Biochemist: This site mixes greasy side chains with acidic and basic ones, so a binder has to cover the hydrophobic surface without stranding a charge. The target is ribosomal RNA small subunit methyltransferase E from Bacillota, possibly just one domain of it.

The target sequence: MSKEDIICEITGEIDRNNETEITVTLCQGIPKQTKMETIIQQNVELGVKNFIPLITERTVVKLNDKDREQKKLDRWRKIAKESSKQSKRNLVPQVEDIITVKELAERLKDEDAQIIVPYELEDMKTLKEVLSEPKQQYYVIIGPEGGFDIKEIDMLREAGAHIVTLGKRILRTETAGLVASSVIMYACDEMI

The starting antibody Fv, numbered sequentially along each chain: VH: EVKLVESGGGLVQPGGSLRLSCATSGFNLNKVLMAWVRQPPGKALEWLAFIIRNGYHTTTDYSASVKGRFTISRDNSQSILYLQMNTLRAEDSATYYCARMRIFDSPTAYWGQGTLVTVSA VL: QVLMTQTPLSLPVSLGDQASISCRSSQSLAVKNGPSRLEWYLQKPGQSPKLLIYKASNRASGVPDRFSGSGSGTDFTLKISRVEAEDLGVYYCFQNYLFSSTFGGGTKLEIK

Predicted complex (target, then binder):
């Protein structure tokens, strides 16, 4: 299946819808160094519409100060805006405020969405199986370099999350979200 | 073949200490949910503690009845699970089992044959 | 802590009879869009426990189809359609909701 584009070339702008039909939100455990910036850049290019930074049990970065937290958010939002322009998107993806895994799980209990958590202890349930039931909203939830604590996984499962494998090889935290989001986009005909 | 063999049980005085061992074979202790469960003579099973390791990160937890007195640990190089039991009481007398419990959609669980601990003056 | 209540404590049967064992939890074991986190174990005399049922109704590997589990939320049932001698022992329900795991008190299945 293909999507119809509307093209308008008057000022160098294209009056076509470059946005996906579905909404993918990437919930990313905050990683070390500048990996979050790379994650945002790459997933904005792919078409991800929302980013939720997560403080997790195994997040190494300390965010004890509202001013420091706000500076990081401002930087991430700037990168989302710059990357959106570079990739010719119609919308600037949101970078939401930082929340915990517990707060995310509580929020997700009421969502009509597919909630997907790639996790290395899962070796049988595949993303393909989950994607056989299409939705309009998808949440991809990725841990920091240390992964999720098993109690965090259990909270997400209680909220309706599907714990899945992304294959036999170990993926870095900055890679896993891109891979999972790409597979979702493909399965939903967003890459035609 | 998955095997679990407990050892280290015996007679101990109240207030004493004992370390149980669970020798494992046929699987890797990494990324599996291991637990200790006890059963006093003629009584029900009681879950005590679990350990799971994912890479460099280990998660453990304990039932209220043993928290602060018992410590679950493991040695991956020797494929051994441990239960260190301190400040033992008469009510700790039981057969102690190690188990590989289910996680997620796994259809299997494995138990050892148990080792008897008797706490008596 | 989630309390697990089993009834009856003892269930005498004749071979070939149907048997039914009840387990009730003090709080719901339901998972959004998924099966309840309840397991059944059998401990035969002198043996360690063995998994019979997981996810409330799924038979573990090698478990005969005369065993069936049902129920959701707080009320669960294990049924044995035709009791055989090898089925005798103590049955335990078990929950692992948020890894705050507990066993029921047990139900002894024995010959009349």
């Amino acid at each position: 299946m293909s999507k119809e584009d509307i093209i308008c070339e008057i000022t160098g702008e294209i009056d076509r819808n470059n946005e996906t039909e579905i909404t993918v939100t990437l919930c990313q455990g905050i990683p070390k160094q500048t990996k979050m910036e790379t994650i945002i850049q790459q997933n904005v290019e792919l078409g991800v519409k929302n980013f939720i930074p997560l403080i997790t049990e195994r997040t190494v970065v300390k965010l004890n100060d509202k001013d420091r937290e706000q500076k990081k958010l401002d930087r991430w939002r700037k990168i989302a805006k710059e990357s959106s322009k570079q990739s010719k998107r119609n919308l600037v993806p949101q970078v939401e405020d930082i929340i915990t895994v517990k707060e995310l799980a509580e929020r997700l209990k009421d969502e009509d969405a597919q909630i997907i958590v790639p996790y290395e202890l899962e070796d049988m349930k595949t993303l393909k199986e989950v994607l056989s039931e299409p939705k309009q909203q998808y949440y991809v939830i990725i841990g920091p370099e240390g992964g999720f604590d098993i109690k965090e996984i259990d909270m997400l499962r209680e909220a309706g999350a599907h714990i899945v494998t992304l294959g036999k090889r170990i993926l870095r935290t900055e890679t896993a979200g891109l891979v999972a989001s790409s597979v979702i986009m493909y399965a939903c005909d967003e890459m035609i | 073949e998955v095997k679990l063999v407990e050892s280290g049980g015996g007679l101990v005085q109240p207030g004493g200490s004992l370390r149980l061992s669970c020798a494992t074979s046929g699987f890797n202790l990494n990324k599996v949910l291991m637990a200790w469960v006890r059963q006093p003579p003629g009584k029900a099973l009681e879950w005590l503690a679990f350990i799971i390791r994912n890479g460099y990160h280990t998660t453990t937890d304990y039932s209220a009845s043993v928290k602060g007195r018992f410590t679950i640990s493991r040695d991956n190089s020797q494929s051994i699970l441990y239960l260190q039991m301190n400040t033992l009481r008469a009510e700790d007398s039981a057969t102690y089992y190690c188990a590989r419990m289910r996680i997620f959609d796994s259809p299997t669980a494995y138990w050892g044959q148990g080792t008897l601990v008797t706490v008596s003056a | 802590q989630v309390l697990m209540t089993q009834t009856p404590l003892s269930l005498p049967v004749s071979l070939g009879d149907q048997a039914s064992i009840s387990c009730r939890s003090s709080q719901s074991l339901a998972v959004k869009n998924g099966p309840s986190r309840l397991e059944w174990y059998l401990q035969k005399p002198g043996q360690s426990p063995k998994l019979l049922i997981y996810k409330a109704s799924n038979r573990a590997s090698g478990v005969p189809d005369r065993f069936s589990g049902s129920g959701s939320g707080t009320d669960f049932t294990l049924k044995i359609s035709r009791v055989e001698a090898e089925d005798l022992g103590v049955y335990y329900c078990f929950q692992n909701y948020l890894f705050s795991s507990t066993f029921g008190g047990g139900t002894k299945l024995e010959i009349k």

How much can we know about this pair?

Structural biologist: Every structure and outcome here is computed from models of the complex, and none is measured. Each step is compared with the baseline, the best design up to that point.

Biochemist: Start with light-chain V31I, in CDR-L1.

Structural biologist: It is predicted to leave binding about the same. Val31 only grazes the target's Arg157 and Glu158. Isoleucine, one carbon larger, rests against Arg157, but light-chain Tyr97 loses its hydrogen bond to Glu158. The gain and loss may cancel, and the baseline keeps valine.

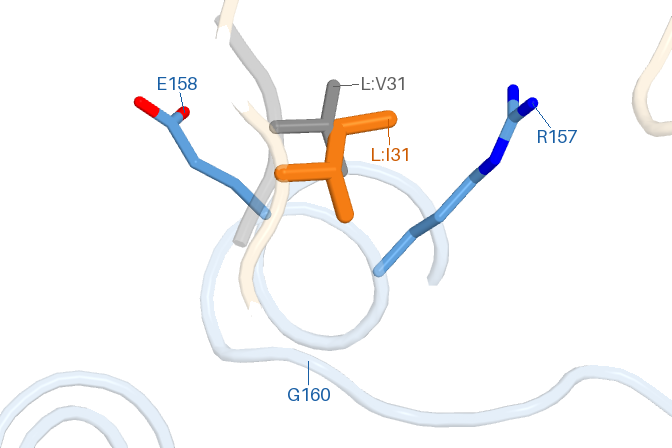
Light-chain V31I near Arg157 and Glu158, with the old side chain gray, the new one orange and target residues blue. The close-ups each come from a single predicted structure, whose polar contacts are dashed; the text goes by what most predictions agree on, which may be fewer bonds.

Biochemist: What about heavy-chain T59V, in CDR-H2?

Structural biologist: That is expected to hurt badly. Thr59 hydrogen-bonds to the target's Asp149 and lies against Ile150. Valine has nearly the same shape but a methyl in place of the hydroxyl, and the variant has no reliable docked arrangement. Losing that polar group is a plausible cause.

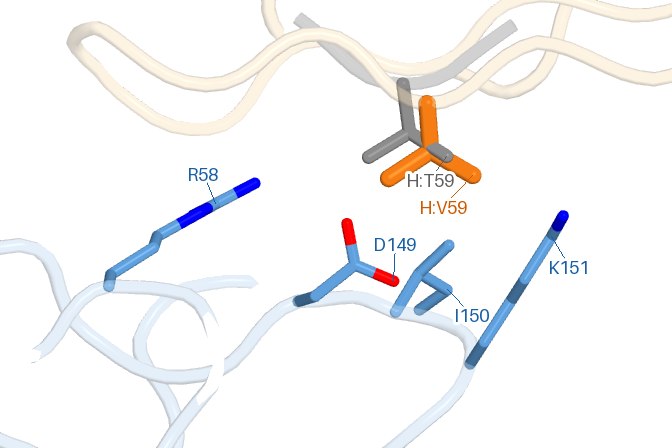
Heavy-chain T59V, laid onto the baseline pose, near target Asp149 and Ile150.

Biochemist: And heavy-chain T59I?

Structural biologist: It is predicted to diminish binding sharply, again with no dependable pose. Isoleucine could offer the target's Ile150 more hydrocarbon, but it cannot hydrogen-bond to Asp149. Extra hydrophobic surface apparently does not replace the hydroxyl.

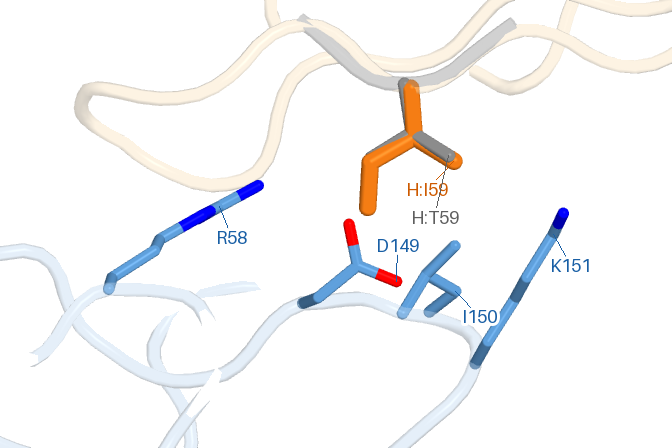
Heavy-chain T59I, overlaid on the baseline pose, with target Arg58, Asp149 and Ile150.

Biochemist: How does heavy-chain T59H fare?

Structural biologist: This too is expected to hurt greatly, and the model cannot place the antibody with confidence. Histidine can form hydrogen bonds, so polarity alone is not enough. I infer that the position suits threonine's combination of small size and a hydroxyl. Thr59 stays.

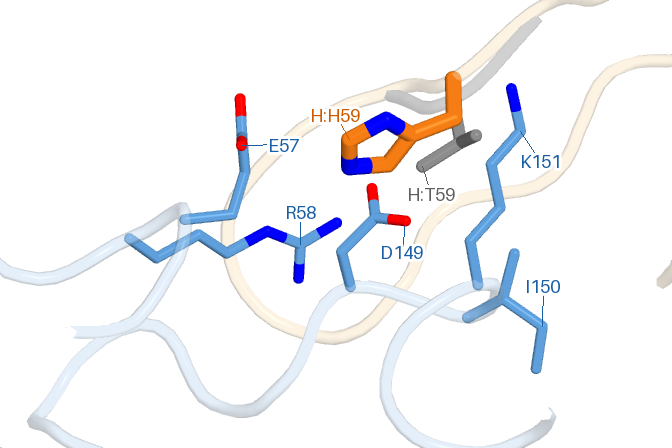
Heavy-chain T59H, set onto the baseline pose, beside target Asp149, Ile150 and Lys151.

Biochemist: In CDR-H3, what does heavy-chain D105W do?

Structural biologist: The mutation is predicted to diminish binding severely. Asp105 sits close to the target's Glu122, so removing its negative charge might seem attractive. Yet tryptophan leaves no convincing complex. Its bulk or the missing charge could be responsible; the starting contacts do not settle which.

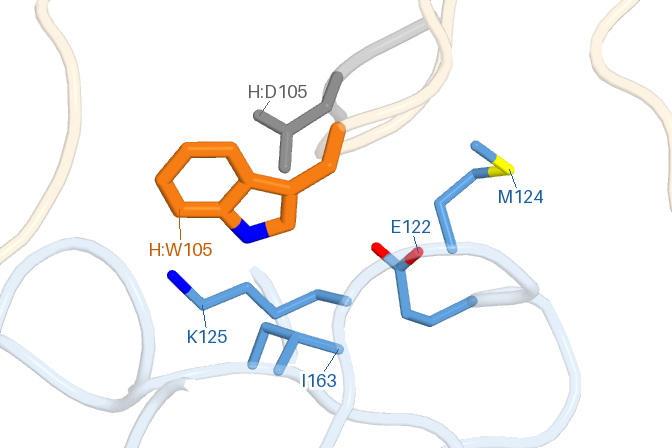
Heavy-chain D105W with target Glu122, Met124 and Lys125.

Biochemist: Back in CDR-L1, what about light-chain K32R?

Structural biologist: Predicted binding is essentially unchanged. Lys32 hydrogen-bonds to the target backbone at Leu108, Lys109 and Glu111, and leans on Lys109, Ala159 and Gly160. Arginine bonds to the backbone at Leu108, Glu111 and Ala159, without that packing. Either long, positive side chain seems able to serve these carbonyls. Lysine is retained.

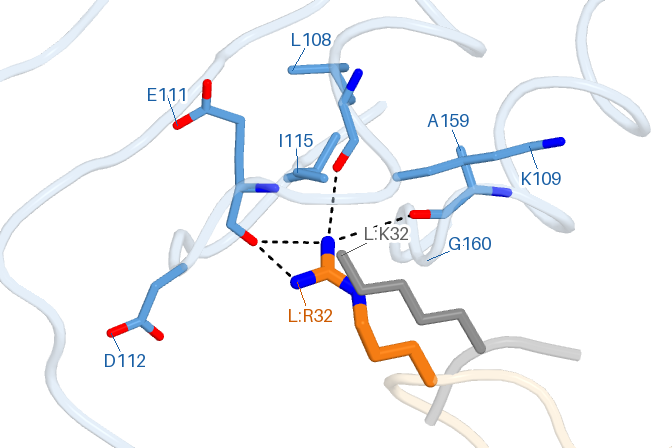
Light-chain K32R among target Leu108, Lys109, Glu111 and Ala159.

Biochemist: Take heavy-chain F104N, in CDR-H3.

Structural biologist: We expect it to hurt a great deal. Phe104 nestles among the target's Tyr119, Leu121, Ile150, Ile153, Arg157 and Ile163, a largely hydrophobic patch where loop, helix and strand meet. Asparagine is smaller and polar, probably a poor cover for that surface, and no trustworthy pose emerges.

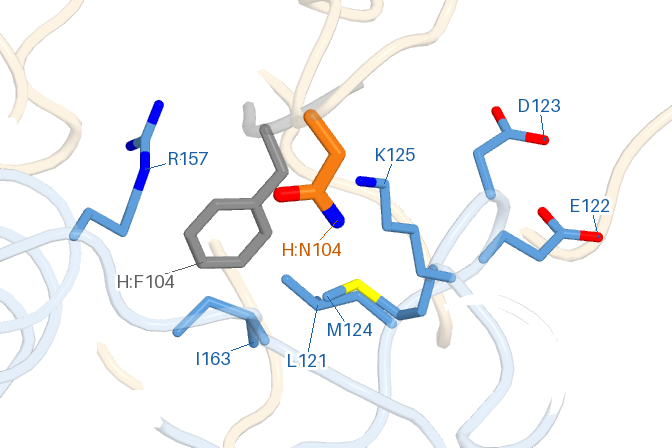
Heavy-chain F104N near target Leu121, Arg157 and Ile163.

Biochemist: What happens with light-chain L98H, in CDR-L3?

Structural biologist: It is predicted to diminish binding substantially. Leu98 lies against the target's Asp154 and hydrogen-bonds to it through its own backbone. Histidine could in principle keep that bond, yet the docking becomes uncertain. That suggests the shape or nonpolar character of leucine matters.

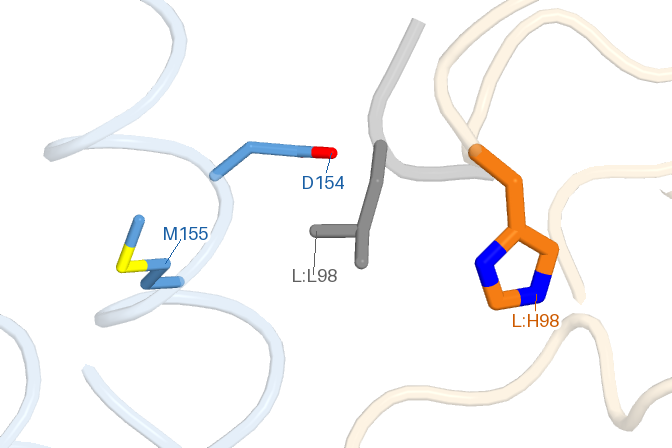
Light-chain L98H, laid onto the baseline pose, near target Asp154 and Met155.

Biochemist: And heavy-chain F104G?

Structural biologist: That is expected to hurt heavily, with no credible placement on the target. Glycine removes the ring altogether and makes the loop more flexible. Together with asparagine, it suggests that the patch around the target's Leu121 and Ile153 needs a large nonpolar group. Phe104 remains.

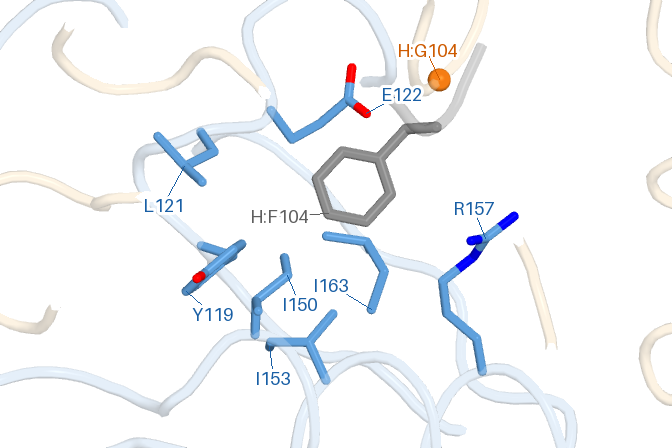
Heavy-chain F104G, overlaid on the baseline pose, with target Tyr119, Leu121, Ile153 and Ile163.

Biochemist: What about heavy-chain I52W, in CDR-H2?

Structural biologist: It is predicted to diminish binding drastically. Ile52 touches the target's Leu121 and Ile150, alongside heavy-chain Phe104. Tryptophan is also hydrophobic, but the variant finds no clear pose, perhaps because its broad, rigid ring cannot fit where isoleucine does.

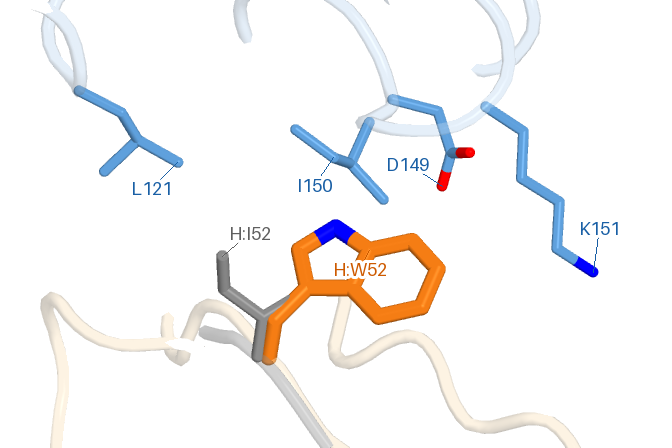
Heavy-chain I52W, set onto the baseline pose, beside target Leu121 and Ile150.

Biochemist: In CDR-L3, how does light-chain Y97R fare?

Structural biologist: It is predicted to boost binding, and it becomes the baseline. Tyr97 lies against the target's Glu158 and hydrogen-bonds to it, whereas arginine only brushes it. Elsewhere, heavy-chain Ile103 gains contact with Leu121, heavy-chain Thr59 loses its bond to Asp149, and heavy-chain framework residue Asp61 loses its contact and salt bridge with Lys151. Those changes do not readily explain the gain, though attraction between arginine and the acidic Glu158 may contribute.

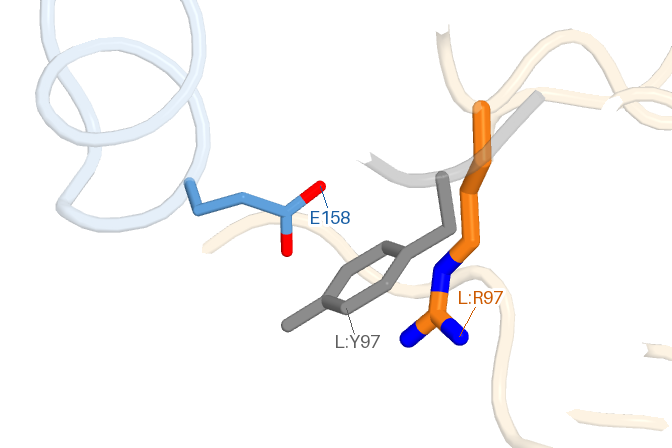
Light-chain Y97R with target Glu158.

Biochemist: With Arg97 in place, what does light-chain A30K do?

Structural biologist: It is expected to hurt considerably. Ala30, in CDR-L1, makes only glancing contact with the target's Glu158, and lysine leaves the complex poorly defined. The contacts offer no explanation, but a positive charge near this glutamate is no guarantee of a predicted gain.

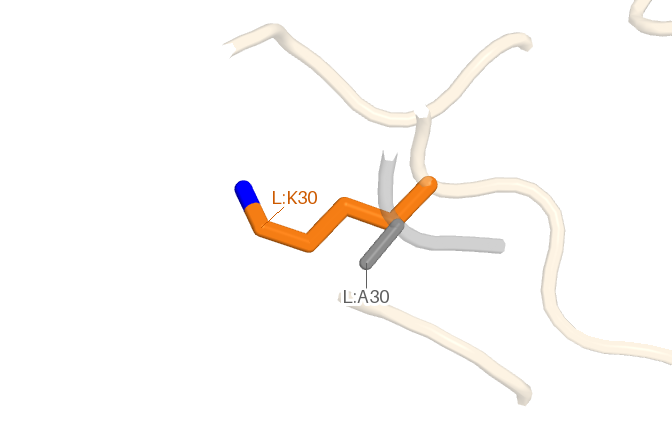
Light-chain A30K, with no target residue close enough to be drawn.

Biochemist: And light-chain R97A?

Structural biologist: That is predicted to diminish binding. Arginine's light touch on the target's Glu158 gives way to no consistent contact at all. So the earlier gain probably involves arginine's charge or reach, beyond simply removing tyrosine. Arg97 stays.

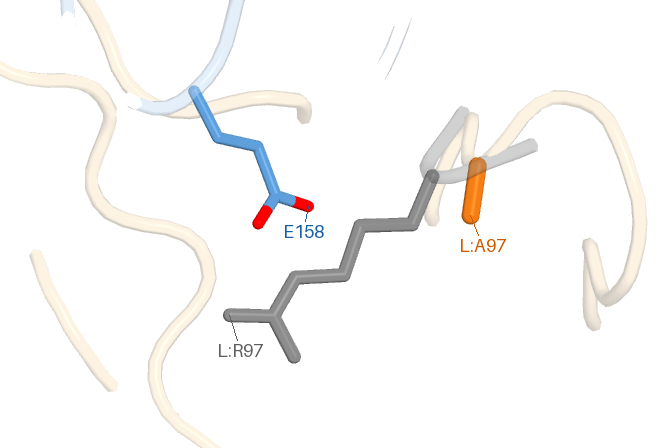
Light-chain R97A with target Glu158.

Biochemist: Next door, what about light-chain L98D?

Structural biologist: We expect it to hurt severely. In this baseline Leu98 rests on the target's Ile150. Aspartate would bring a charge to that hydrophobic surface, near the acidic Asp154, and the model yields no secure pose. Both polar replacements fare poorly, consistent with a preference for a nonpolar side chain.

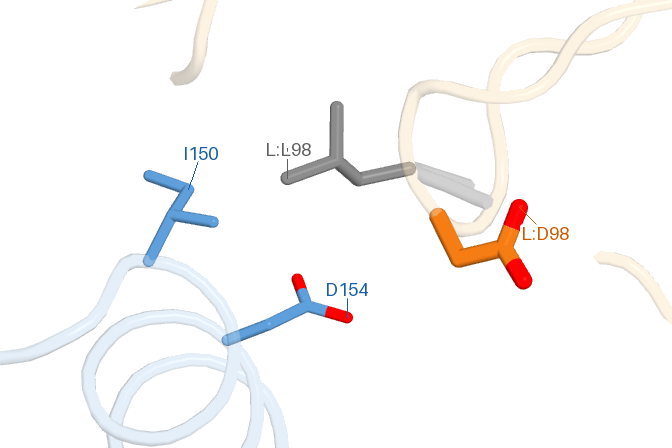
Light-chain L98D near target Ile150 and Asp154.

Biochemist: What does heavy-chain D105L do on this baseline?

Structural biologist: It is predicted to diminish binding greatly. Asp105 now lies against the target's Lys125 and forms salt bridges with both Lys125 and Arg157. Leucine is similar in size but can make neither bridge, and the antibody has no reliable placement.

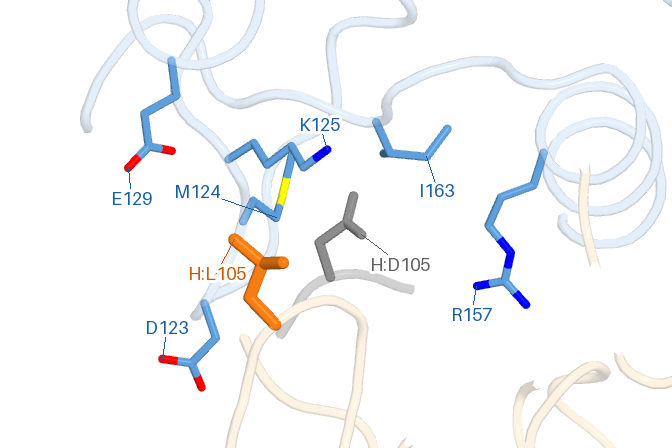
Heavy-chain D105L near target Met124, Lys125 and Arg157.

Biochemist: And heavy-chain D105A?

Structural biologist: Again it is expected to hurt badly, with the pose unresolved. Alanine is too small for crowding to be a likely cause. Tryptophan, leucine and alanine all lack the carboxylate, so I infer that it matters, perhaps through the target's nearby basic residues. Asp105 is kept.

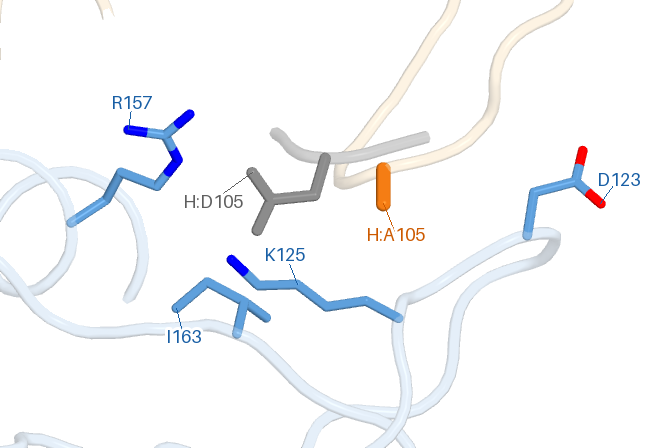
Heavy-chain D105A, laid onto the baseline pose, with target Lys125 and Arg157.

Biochemist: In CDR-H2, how does heavy-chain N54D fare?

Structural biologist: This mutation is predicted to boost binding and joins the baseline. Asn54 touches the target's Tyr119 and hydrogen-bonds to it. Aspartate keeps that bond, rests on Leu121 and adds a salt bridge to Arg58. Heavy-chain Phe104 loses contact with Ile150, and light-chain Lys32 loses its bond to the Leu108 backbone. Gaining a complementary charge with almost no change of shape probably outweighs those losses.

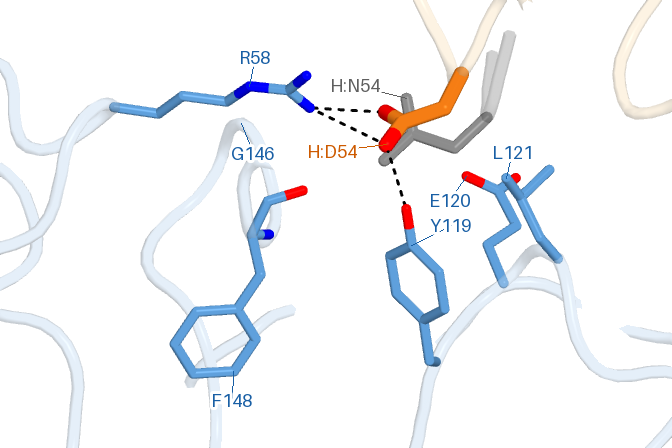
Heavy-chain N54D among target Arg58, Tyr119 and Leu121.

Biochemist: Which design comes out best overall?

Structural biologist: The one carrying light-chain Y97R + heavy-chain N54D. It is predicted to bind far better than the start, although the modelled interface is only moderately confident. In this model, light-chain Arg97 does form a salt bridge with the target's Glu158.

Its sequence: VH: EVKLVESGGGLVQPGGSLRLSCATSGFNLNKVLMAWVRQPPGKALEWLAFIIRDGYHTTTDYSASVKGRFTISRDNSQSILYLQMNTLRAEDSATYYCARMRIFDSPTAYWGQGTLVTVSA VL: QVLMTQTPLSLPVSLGDQASISCRSSQSLAVKNGPSRLEWYLQKPGQSPKLLIYKASNRASGVPDRFSGSGSGTDFTLKISRVEAEDLGVYYCFQNRLFSSTFGGGTKLEIK

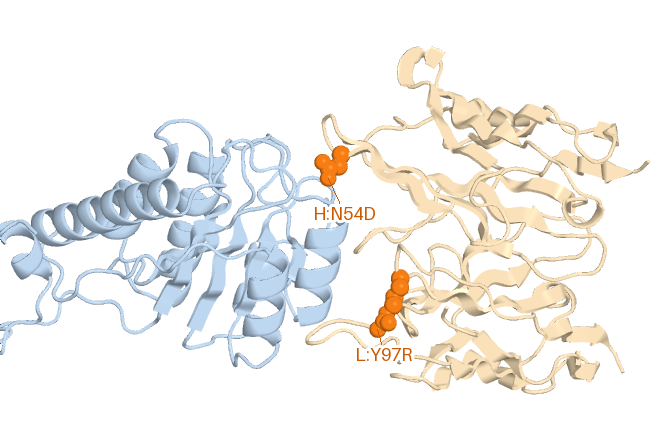
The whole final complex, with the target pale blue, the binder pale orange and the side chains that differ from the start as orange spheres.

Biochemist: So what does this target want from a binder?

Structural biologist: The predictions favor a hydrophobic center surrounded by well-placed charges. The center needs a large nonpolar side chain, heavy-chain Phe104, against the target's Tyr119, Leu121, Ile153 and Ile163. Beside it, aliphatic heavy-chain Ile52 and light-chain Leu98 cover Ile150. Heavy-chain position 59 favors threonine, although its hydrogen bond to Asp149 does not persist.

Around that center, the models favor aspartate at heavy-chain 54, facing the target's Arg58, and arginine at light-chain 97, facing Glu158. Light-chain Arg37, never varied, pairs with Asp154 and Glu158. Light-chain 32 accepts lysine or arginine for bonding to the target backbone, and light-chain 31 accepts valine or isoleucine. Heavy-chain 105 favors aspartate, even though its salt bridges are absent from the final model and it again sits near Glu122.

The predictions argue against shrinking heavy-chain Phe104, putting tryptophan at heavy-chain 52, making light-chain 98 polar or placing lysine at light-chain 30. They also argue against swapping heavy-chain Thr59 or Asp105 for a nonpolar residue, however tempting a neighboring hydrophobic surface or like charge makes it look.